# Nanobody edits against a MerR family regulator

The target is a MerR family DNA-binding transcriptional regulator from Lactobacillus delbrueckii.

Target sequence: MNEELIKTGDFAKMCAVTKKALYVYEAKGLLKPAVVKDNGYRYYRLEQVDQVATIRHWAAACRRLGTFSP

Starting nanobody, numbered sequentially along the chain: QVQLVESGGGSVQAGGSLRLSCAASGYISSRSSFAWFRQAPGKGDERVAVIFISVGETNYADSVKGRFTISQDNAKNTVYLQMNSLKPEDTALYYCASLQLISISSAQINWGQGTQVTVSS

Predicted complex (target, then binder):
């Protein structure tokens, strides 16, 4: 396996988020998996950890403002 | 420290277009993200668009999808919001914000002062 590709479950653990959070990010267009294989399994690259962190910091900032949208 | 100055606001009739600019002073790293927010009277703030600088990916609130486009001009250190097919409900103070990721657990967020957009029917 290329070390750049990480299964959804392992990637979620690395980012300290749930798999559900990653699915929500994908559904909202905030973060897409690097690869979706023919069997439907999703893989992420290590560099995408920064994107998850950025999304989380934006969400925290939005909560402080009292916004109703993520 | 980054400072953000918005411009391009004004009054326009419904169906019209405006282009907002967010000029950043200071260093903007590839790990940065910019967002446009709006605040209408009597409503909470809404994040209407976000761009992730390193990957160029964008995201929009459902209320503006297909009508608004966030973009960047690296040569001018400027982020734009193109607003088309404007509606009276788009009337708000629009402001930009930058998020600079320092580490997974630490980020610096800078806020602009805003530019007023008024859409009349």
């Amino acid at each position: 396996m290329n070390e750049e590709l990480i299964k959804t479950g392992d990637f979620a653990k690395m980012c300290a988020v749930t798999k559900k959070a990653l699915y929500v990010y994908e559904a909202k267009g905030l973060l897409k998996p690097a690869v979706v294989k023919d069997n439907g399994y999703r893989y992420y690259r290590l560099e995408q950890v920064d994107q998850v962190a950025t999304i989380r910091h934006w969400a925290a900032a939005c909560r402080r403002l009292g916004t109703f949208s993520p | 420290q980054v400072q953000l100055v918005e411009s391009g606001g004004g009054s326009v009739q419904a169906g019209g277009s405006l282009r907002l600019s967010c000029a950043a002073s200071g260093y903007i790293s590839s790990r940065s993200s910019f967002a446009w927010f709006r605040q209408a009277p009597g409503k909470g703030d809404e994040r209407v668009a976000v761009i992730f600088i390193s990957v160029g990916e964008t995201n929009y609130a459902d209320s503006v999808k297909g009508r608004f486009t966030i973009s960047q001009d690296n040569a001018k250190n400027t982020v734009y919001l193109q607003m088309n097919s404007l509606k009276p409900e788009d009337t708000a103070l629009y402001y930009c914000a930058s998020l600079q990721l320092i580490s997974i657990s630490s980020a610096q967020i800078n806020w602009g002062q805003g530019t007023q957009v008024t859409v009349s029917s």

All structures and binding outcomes described here are computed predictions, not measurements.

## S33D and A35L

As far as binding the target goes, S33D with A35L is predicted to be detrimental. In the starting design, CDR1 residues Ser33 and Ala35 both lie against target Trp58, and Ser33 hydrogen-bonds to it. The mutant cannot be placed reliably on the target. Added charge or bulk beside the tryptophan may be responsible, but the two edits are not separated.

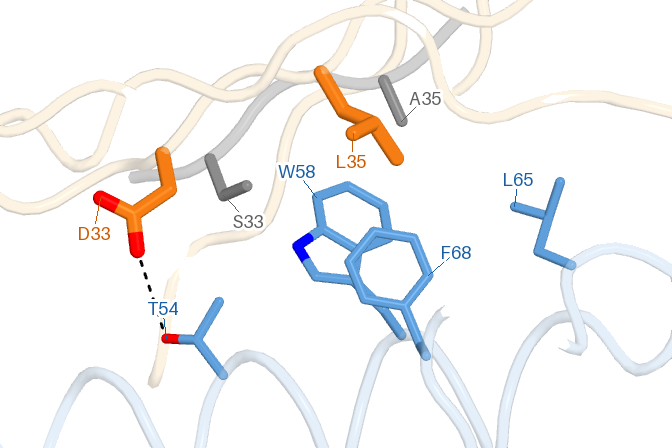
S33D and A35L near target Thr54, Trp58, Leu65 and Phe68, with old side chains in gray, new ones in orange and target residues in blue. In every panel, a dashed line is a polar contact in that particular model; the text follows the consensus of the predictions, so the two can differ.

## F34W

The F34W mutant is predicted to bind more tightly than the incumbent. This CDR1 position only grazes target Trp58, before and after the edit. Elsewhere, binder Phe52 gains contact with target Gln51, while binder Arg47 loses contact with target Cys62. The benefit may be indirect, with the larger ring supporting the neighboring binding residues. F34W is carried forward.

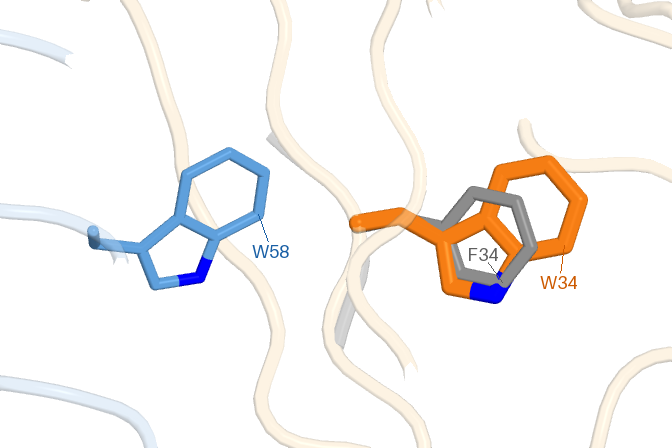
F34W beside target Trp58.

## L101R

Incorporating L101R is expected to reduce affinity sharply. Leu101 in CDR3 rests against target Asp50 and Ala53. Arginine keeps those contacts, reaches target His57 and forms a salt bridge with Asp50, but binder Ile104 comes away from target Val49 and Ala53. The new ion pair apparently fails to repay the lost hydrophobic packing, perhaps because Asp50 is already paired with binder Arg31 in the starting design.

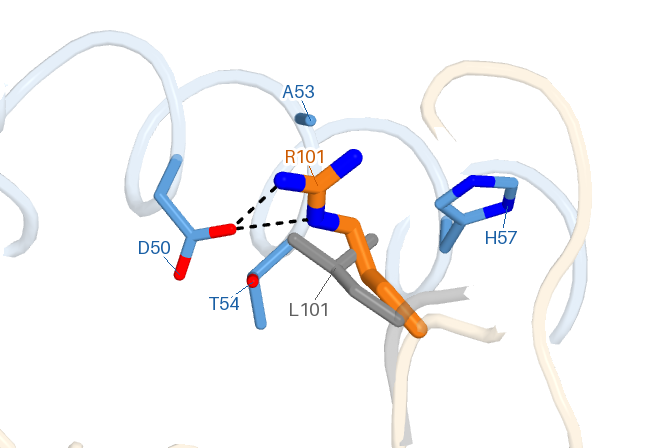
L101R with target Asp50, Ala53, Thr54 and His57.

## S33F

If we introduce S33F, what we see in the prediction is much looser binding. Phenylalanine lacks the hydroxyl of binder Ser33, which hydrogen-bonds to target Trp58, and no dependable arrangement of the complex emerges. An aromatic ring might seem a natural partner for tryptophan, but this position probably has too little room for one.

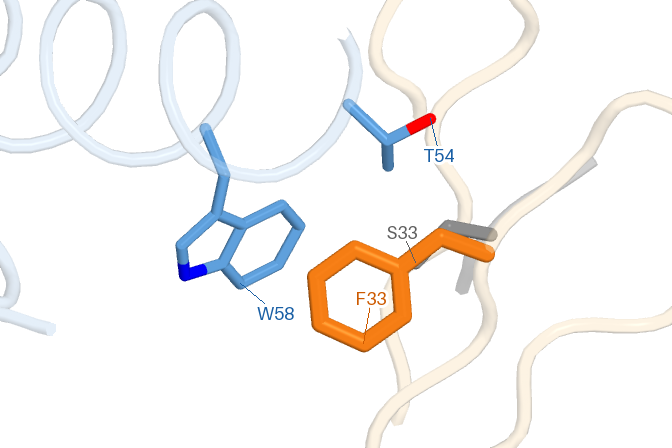
S33F with target Thr54 and Trp58.

## W34L and A35G

Here W34L and A35G are examined, and predicted binding is diminished by them. Leu34 is as peripheral to target Trp58 as the tryptophan it replaces, while Gly35 gives up the methyl group that lay against that ring. New contacts from binder Asp45 and Arg47 to target Leu65 and Phe68, respectively, do not compensate. Both edits remove nonpolar bulk from CDR1, and either could account for the decline.

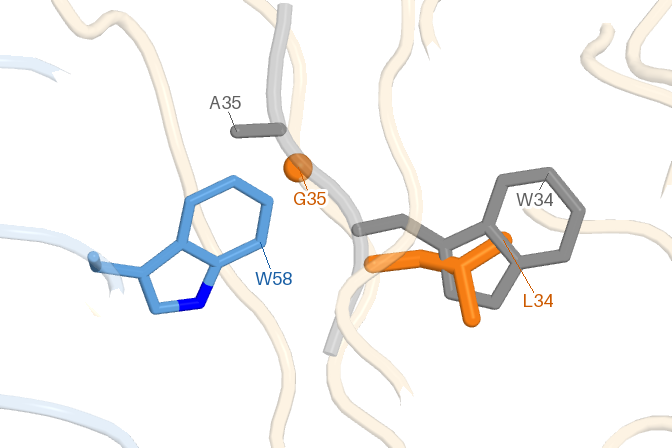
W34L and A35G beside target Trp58.

## S33N and L101F

For binding to the target, S33N with L101F is predicted to be strongly detrimental. In the incumbent, Ser33 engages target Trp58 and Leu101 covers target Asp50 and Ala53. The mutant yields no trustworthy complex. Asparagine is still polar and phenylalanine still hydrophobic, so the problem may be size or shape at one or both sites.

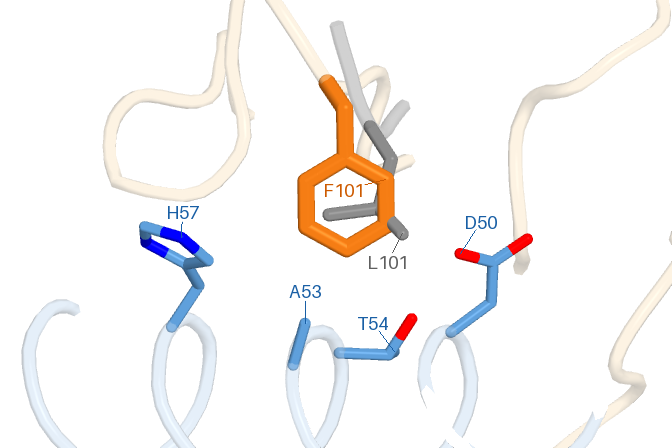
L101F with target Asp50, Ala53, Thr54 and His57.

## W34M and S105R

The mutant carrying W34M and S105R is expected to bind less tightly than the incumbent. Position 34 remains marginal to target Trp58, as does CDR3 position 105 to target His57. Binder Ser106 gains a backbone hydrogen bond to His57, but binder Val50 loses target Trp58 and binder Ile104 loses target Val49. These distant losses suggest a shift in fit that cannot be assigned to either edit.

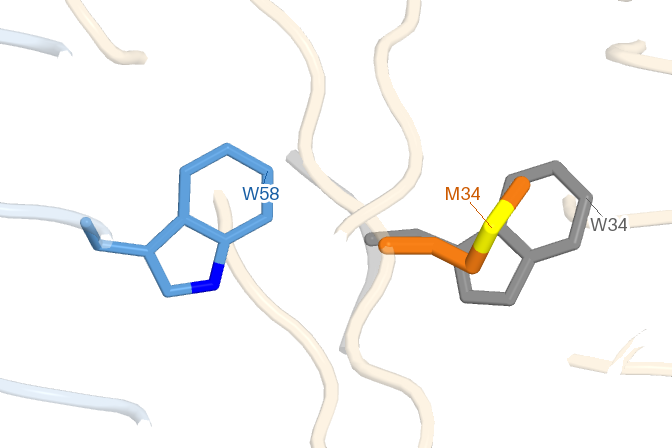
W34M beside target Trp58.

## S33D and N59R

Incorporating S33D and N59R is predicted to lower affinity greatly. Besides altering the Ser33 contact with target Trp58, the pair replaces CDR2 residue Asn59, which hydrogen-bonds to the backbone of target Lys28 and touches target Leu30. The mutant's binding mode is too uncertain to interpret. Arginine may be too long for this site, although the change at position 33 could be sufficient alone.

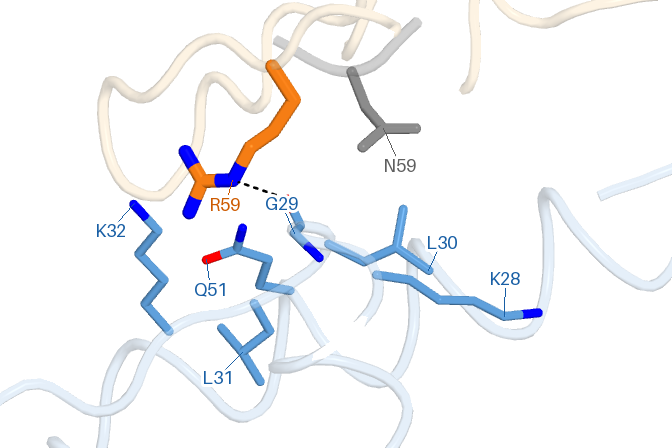
N59R near target Lys28, Gly29, Leu30, Leu31, Lys32 and Gln51.

## L99A and I109Y

With L99A and I109Y introduced, the model shows far looser binding. In CDR3, Leu99 lies against target His57 and Trp58, whereas Ile109 only brushes those residues and target Ala61. No convincing complex is obtained for the mutant. Shortening the leucine plausibly strips hydrophobic cover from the two rings, though crowding by the new tyrosine is also possible.

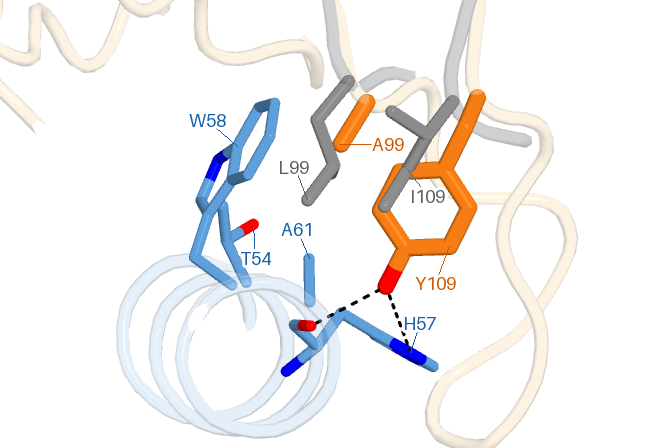
L99A and I109Y with target Thr54, His57, Trp58 and Ala61.

## F52Y and I104Y

Here the edits are F52Y and I104Y, and predicted binding is enhanced by them. In CDR2, Tyr52 keeps the phenylalanine's contacts with target Leu30, Gln51, Thr54 and Ile55 and extends to Trp58. In CDR3, Tyr104 preserves the isoleucine's contacts with target Val49 and Ala53 and its backbone hydrogen bond to His57. It also lies against target Cys15 and hydrogen-bonds to the Cys15 backbone and to target Arg56.

A ring bearing a hydroxyl seems suited to these partly polar surfaces, although each edit's share is unknown. Both are carried forward.

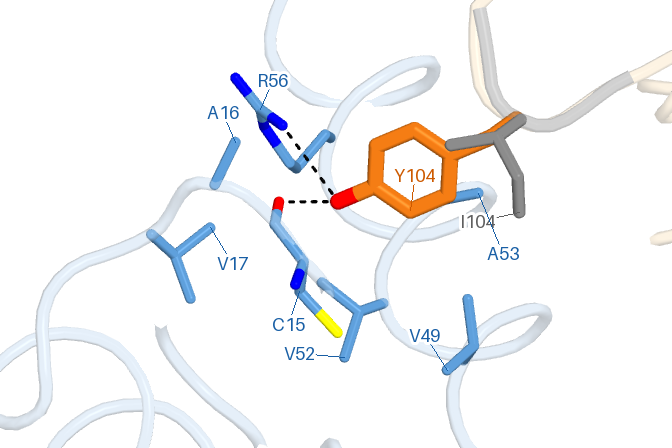
I104Y with target Cys15, Val17, Val49, Val52, Ala53 and Arg56.

## S33W and W34L

In terms of target binding, S33W with W34L is computed to be highly detrimental. The pair replaces the serine that hydrogen-bonds to target Trp58 and shrinks its neighbor, which has little direct contact. The model cannot settle on a credible complex. Crowding at position 33 is a likely cause, as with S33F, but W34L may contribute.

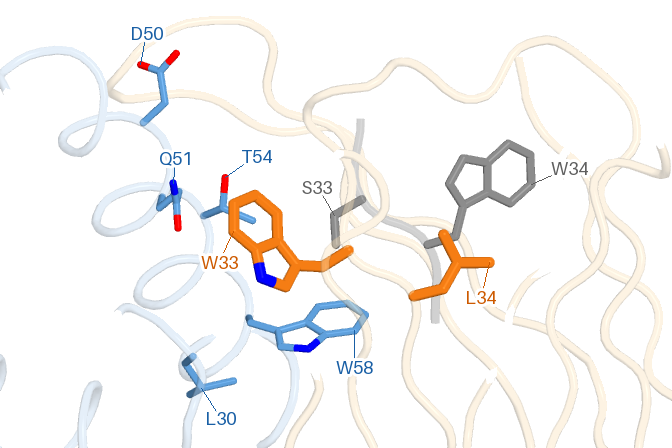
S33W and W34L near target Leu30, Asp50, Gln51, Thr54 and Trp58.

## E57I and S98A

The mutant with E57I and S98A is predicted to bind more tightly than the incumbent. CDR2 residue Glu57 has no persistent partner on the target, whereas Ile57 meets target Leu30, a chemically sensible pairing of aliphatic side chains. CDR3 position 98 only skims target Trp58 as either serine or alanine. The new hydrophobic contact is the more visible explanation, but an indirect effect of Ala98 is not excluded. Both edits join the incumbent.

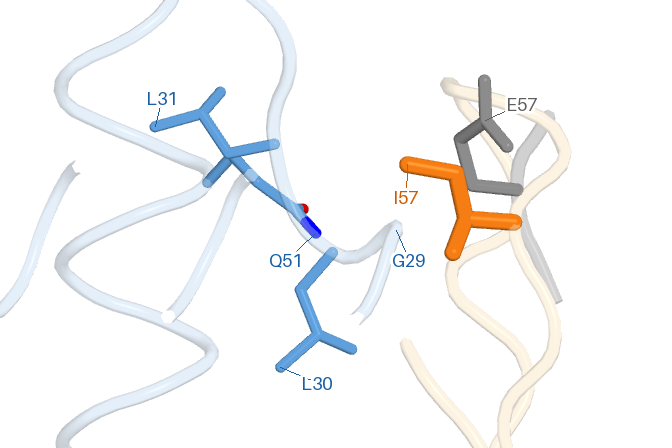
E57I with target Gly29, Leu30, Leu31 and Gln51.

## Y104P

Incorporating Y104P is expected to reduce affinity. Proline retains the backbone hydrogen bond to target His57 but loses the tyrosine's interactions with target Cys15, Val49, Ala53 and Arg56. The backbone hydrogen bond from binder Ser106 to His57, present in the incumbent, also disappears. Proline's restricted geometry may reshape this stretch of CDR3, in addition to leaving the target surface uncovered.

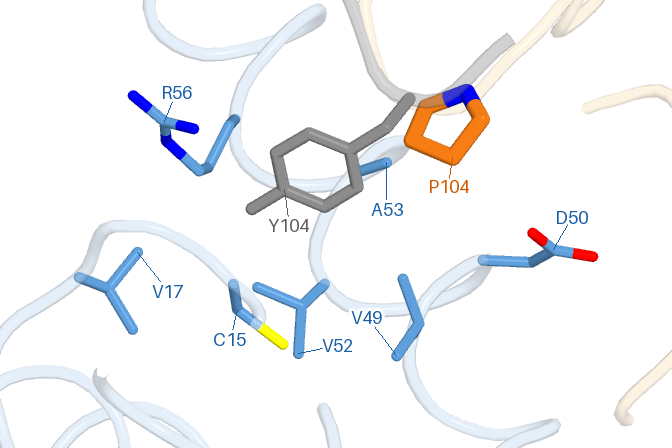
Y104P with target Cys15, Val17, Val49, Ala53 and Arg56.

## S103Y and Y104N

If we introduce S103Y and Y104N, the predicted result is looser binding. Binder Ser103 lightly touches target His57 and Tyr104 is extensively engaged, but neither replacement holds a lasting contact. The backbone hydrogen bond involving binder Ser106 and His57 gives way to one from binder Ser105. The loop appears to rearrange, and moving the tyrosine one position earlier does not reproduce its interactions.

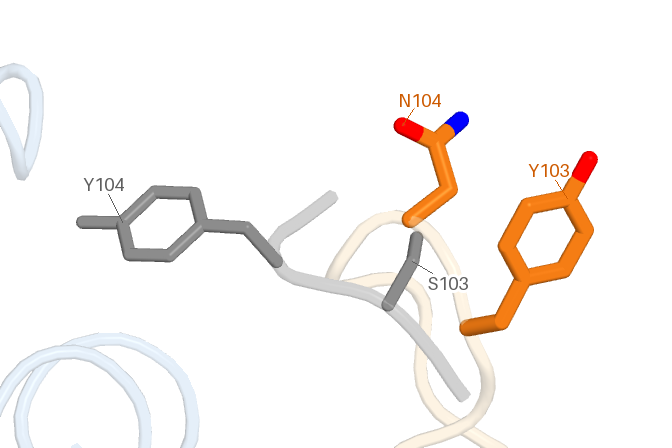
S103Y and Y104N, with the old binder laid onto the new pose and no target residue close enough to be drawn.

## Y52T

Here Y52T is examined, and modelled binding is weakened by it. Binder Tyr52 spans target Leu30, Gln51, Thr54, Ile55 and Trp58, while threonine scarcely reaches Thr54. Binder Val50 also loses target Trp58, and binder Ile57 loses target Leu30. Framework residues Asp45 and Arg47 gain backbone hydrogen bonds with target Phe68, and Arg47 meets target Pro70, without offsetting the loss. The aromatic ring seems to hold the CDR2 side of the interface together.

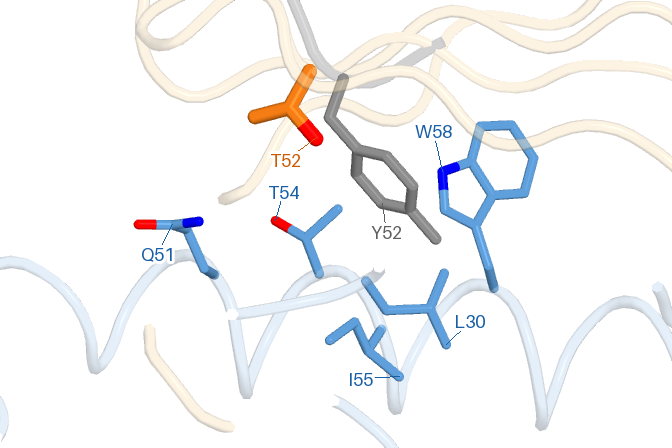
Y52T with target Leu30, Gln51, Thr54, Ile55 and Trp58.

## A98W and S106Y

As far as predicted binding goes, A98W with S106Y is detrimental. Despite its size, binder Trp98 makes no more than glancing contact with target Trp58. Binder Tyr106 loses the serine's backbone hydrogen bond to target His57 and stays only loosely associated with it. A new contact between binder Ile53 and target Thr54 is insufficient. Either large ring may disturb the conformation of CDR3.

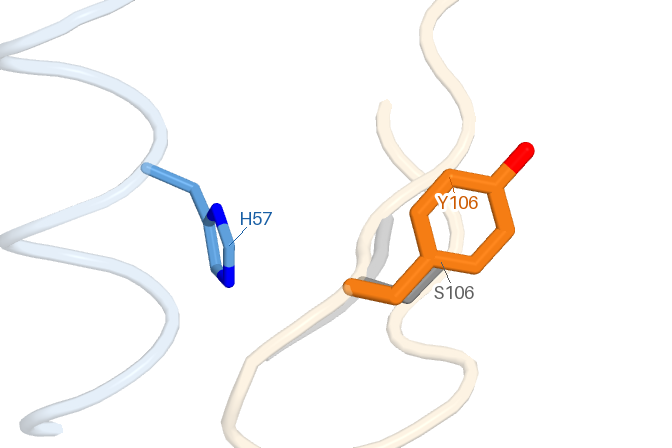
S106Y beside target His57.

## S33A and S106Q

The mutant with S33A and S106Q is predicted to bind far less tightly than the incumbent. Binder Ala33 still touches target Trp58 but cannot form the serine's hydrogen bond, and binder Gln106 loses the backbone hydrogen bond to target His57. Since alanine adds no bulk, the result suggests that the Ser33 hydroxyl itself matters, although the accompanying edit prevents a firm assignment.

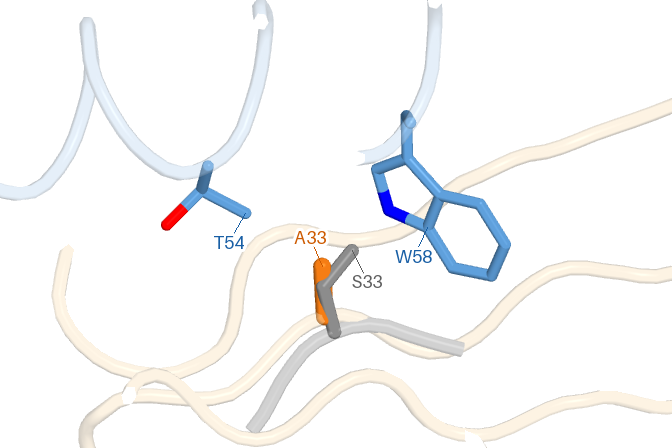
S33A with target Thr54 and Trp58.

## Y104T

Incorporating Y104T is expected to leave affinity about the same. Threonine gives up the tyrosine's interactions with target Cys15, Val49 and Arg56 but keeps the Ala53 contact and the backbone hydrogen bond to His57. Binder Asp45 gains a backbone hydrogen bond to target Thr67.

The tyrosine's longer reach therefore appears dispensable. Unlike the proline and asparagine mutants, this one preserves both the Ala53 contact and the hydrogen bond from binder Ser106, which may matter more. The incumbent keeps Tyr104.

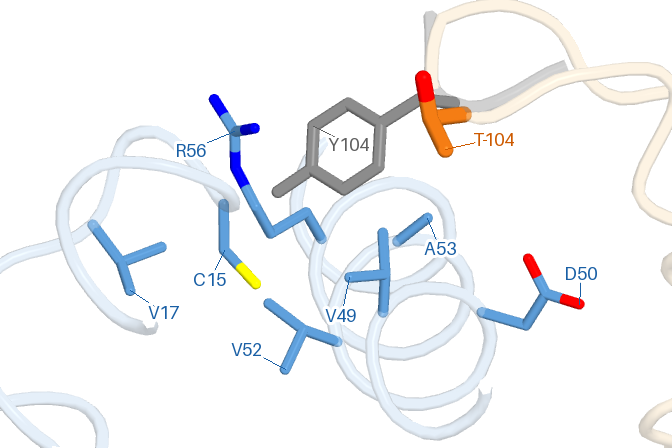
Y104T with target Cys15, Val17, Val49, Ala53 and Arg56.

## The resulting design

The best design carries F34W, F52Y, E57I, S98A and I104Y. It is predicted to bind far better than the starting nanobody, and its interface is modelled with confidence.

Final sequence: QVQLVESGGGSVQAGGSLRLSCAASGYISSRSSWAWFRQAPGKGDERVAVIYISVGITNYADSVKGRFTISQDNAKNTVYLQMNSLKPEDTALYYCAALQLISYSSAQINWGQGTQVTVSS

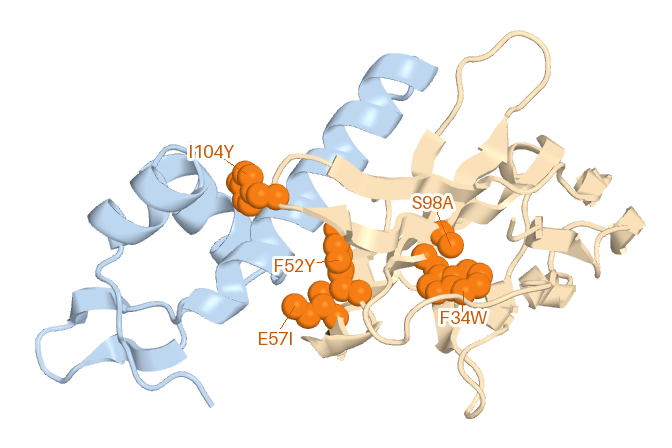
The final complex, with the target in pale blue, the binder in pale orange and side chains that differ from the start as orange spheres.

## What the target wants from a binder

The predictions favor a close fit around target Trp58, supplied by binder Ser33, Ala35, Phe37, Val50, Tyr52, Ala97 and Leu99. Position 33 appears to need serine's small size and hydroxyl, since every mutant replacing it fares worse, though only phenylalanine is tested alone. Tryptophan is preferred at binder position 34, apparently for indirect reasons.

In CDR2, the predictions favor an aromatic ring at position 52, with Ile57 and Asn59 against target Leu30. In CDR3, they favor leucine at 101, a residue at 104 that reaches target Ala53, such as tyrosine or threonine, and a loop shape that keeps the backbone hydrogen bonds from positions 104 and 106 to target His57. Binder Arg31 pairs with target Asp50, and binder Phe37 and Trp111 cover target Leu65, but these positions are not varied.

The changes to avoid are bulk at binder position 33, loss of the ring at 52, proline at 104, and arginine at 101 despite its salt bridge. Paired edits also caution against trimming Ala35 or Leu99 and enlarging Ser106. New contacts near the target's C-terminus do not, in these predictions, make up for lost packing around Trp58.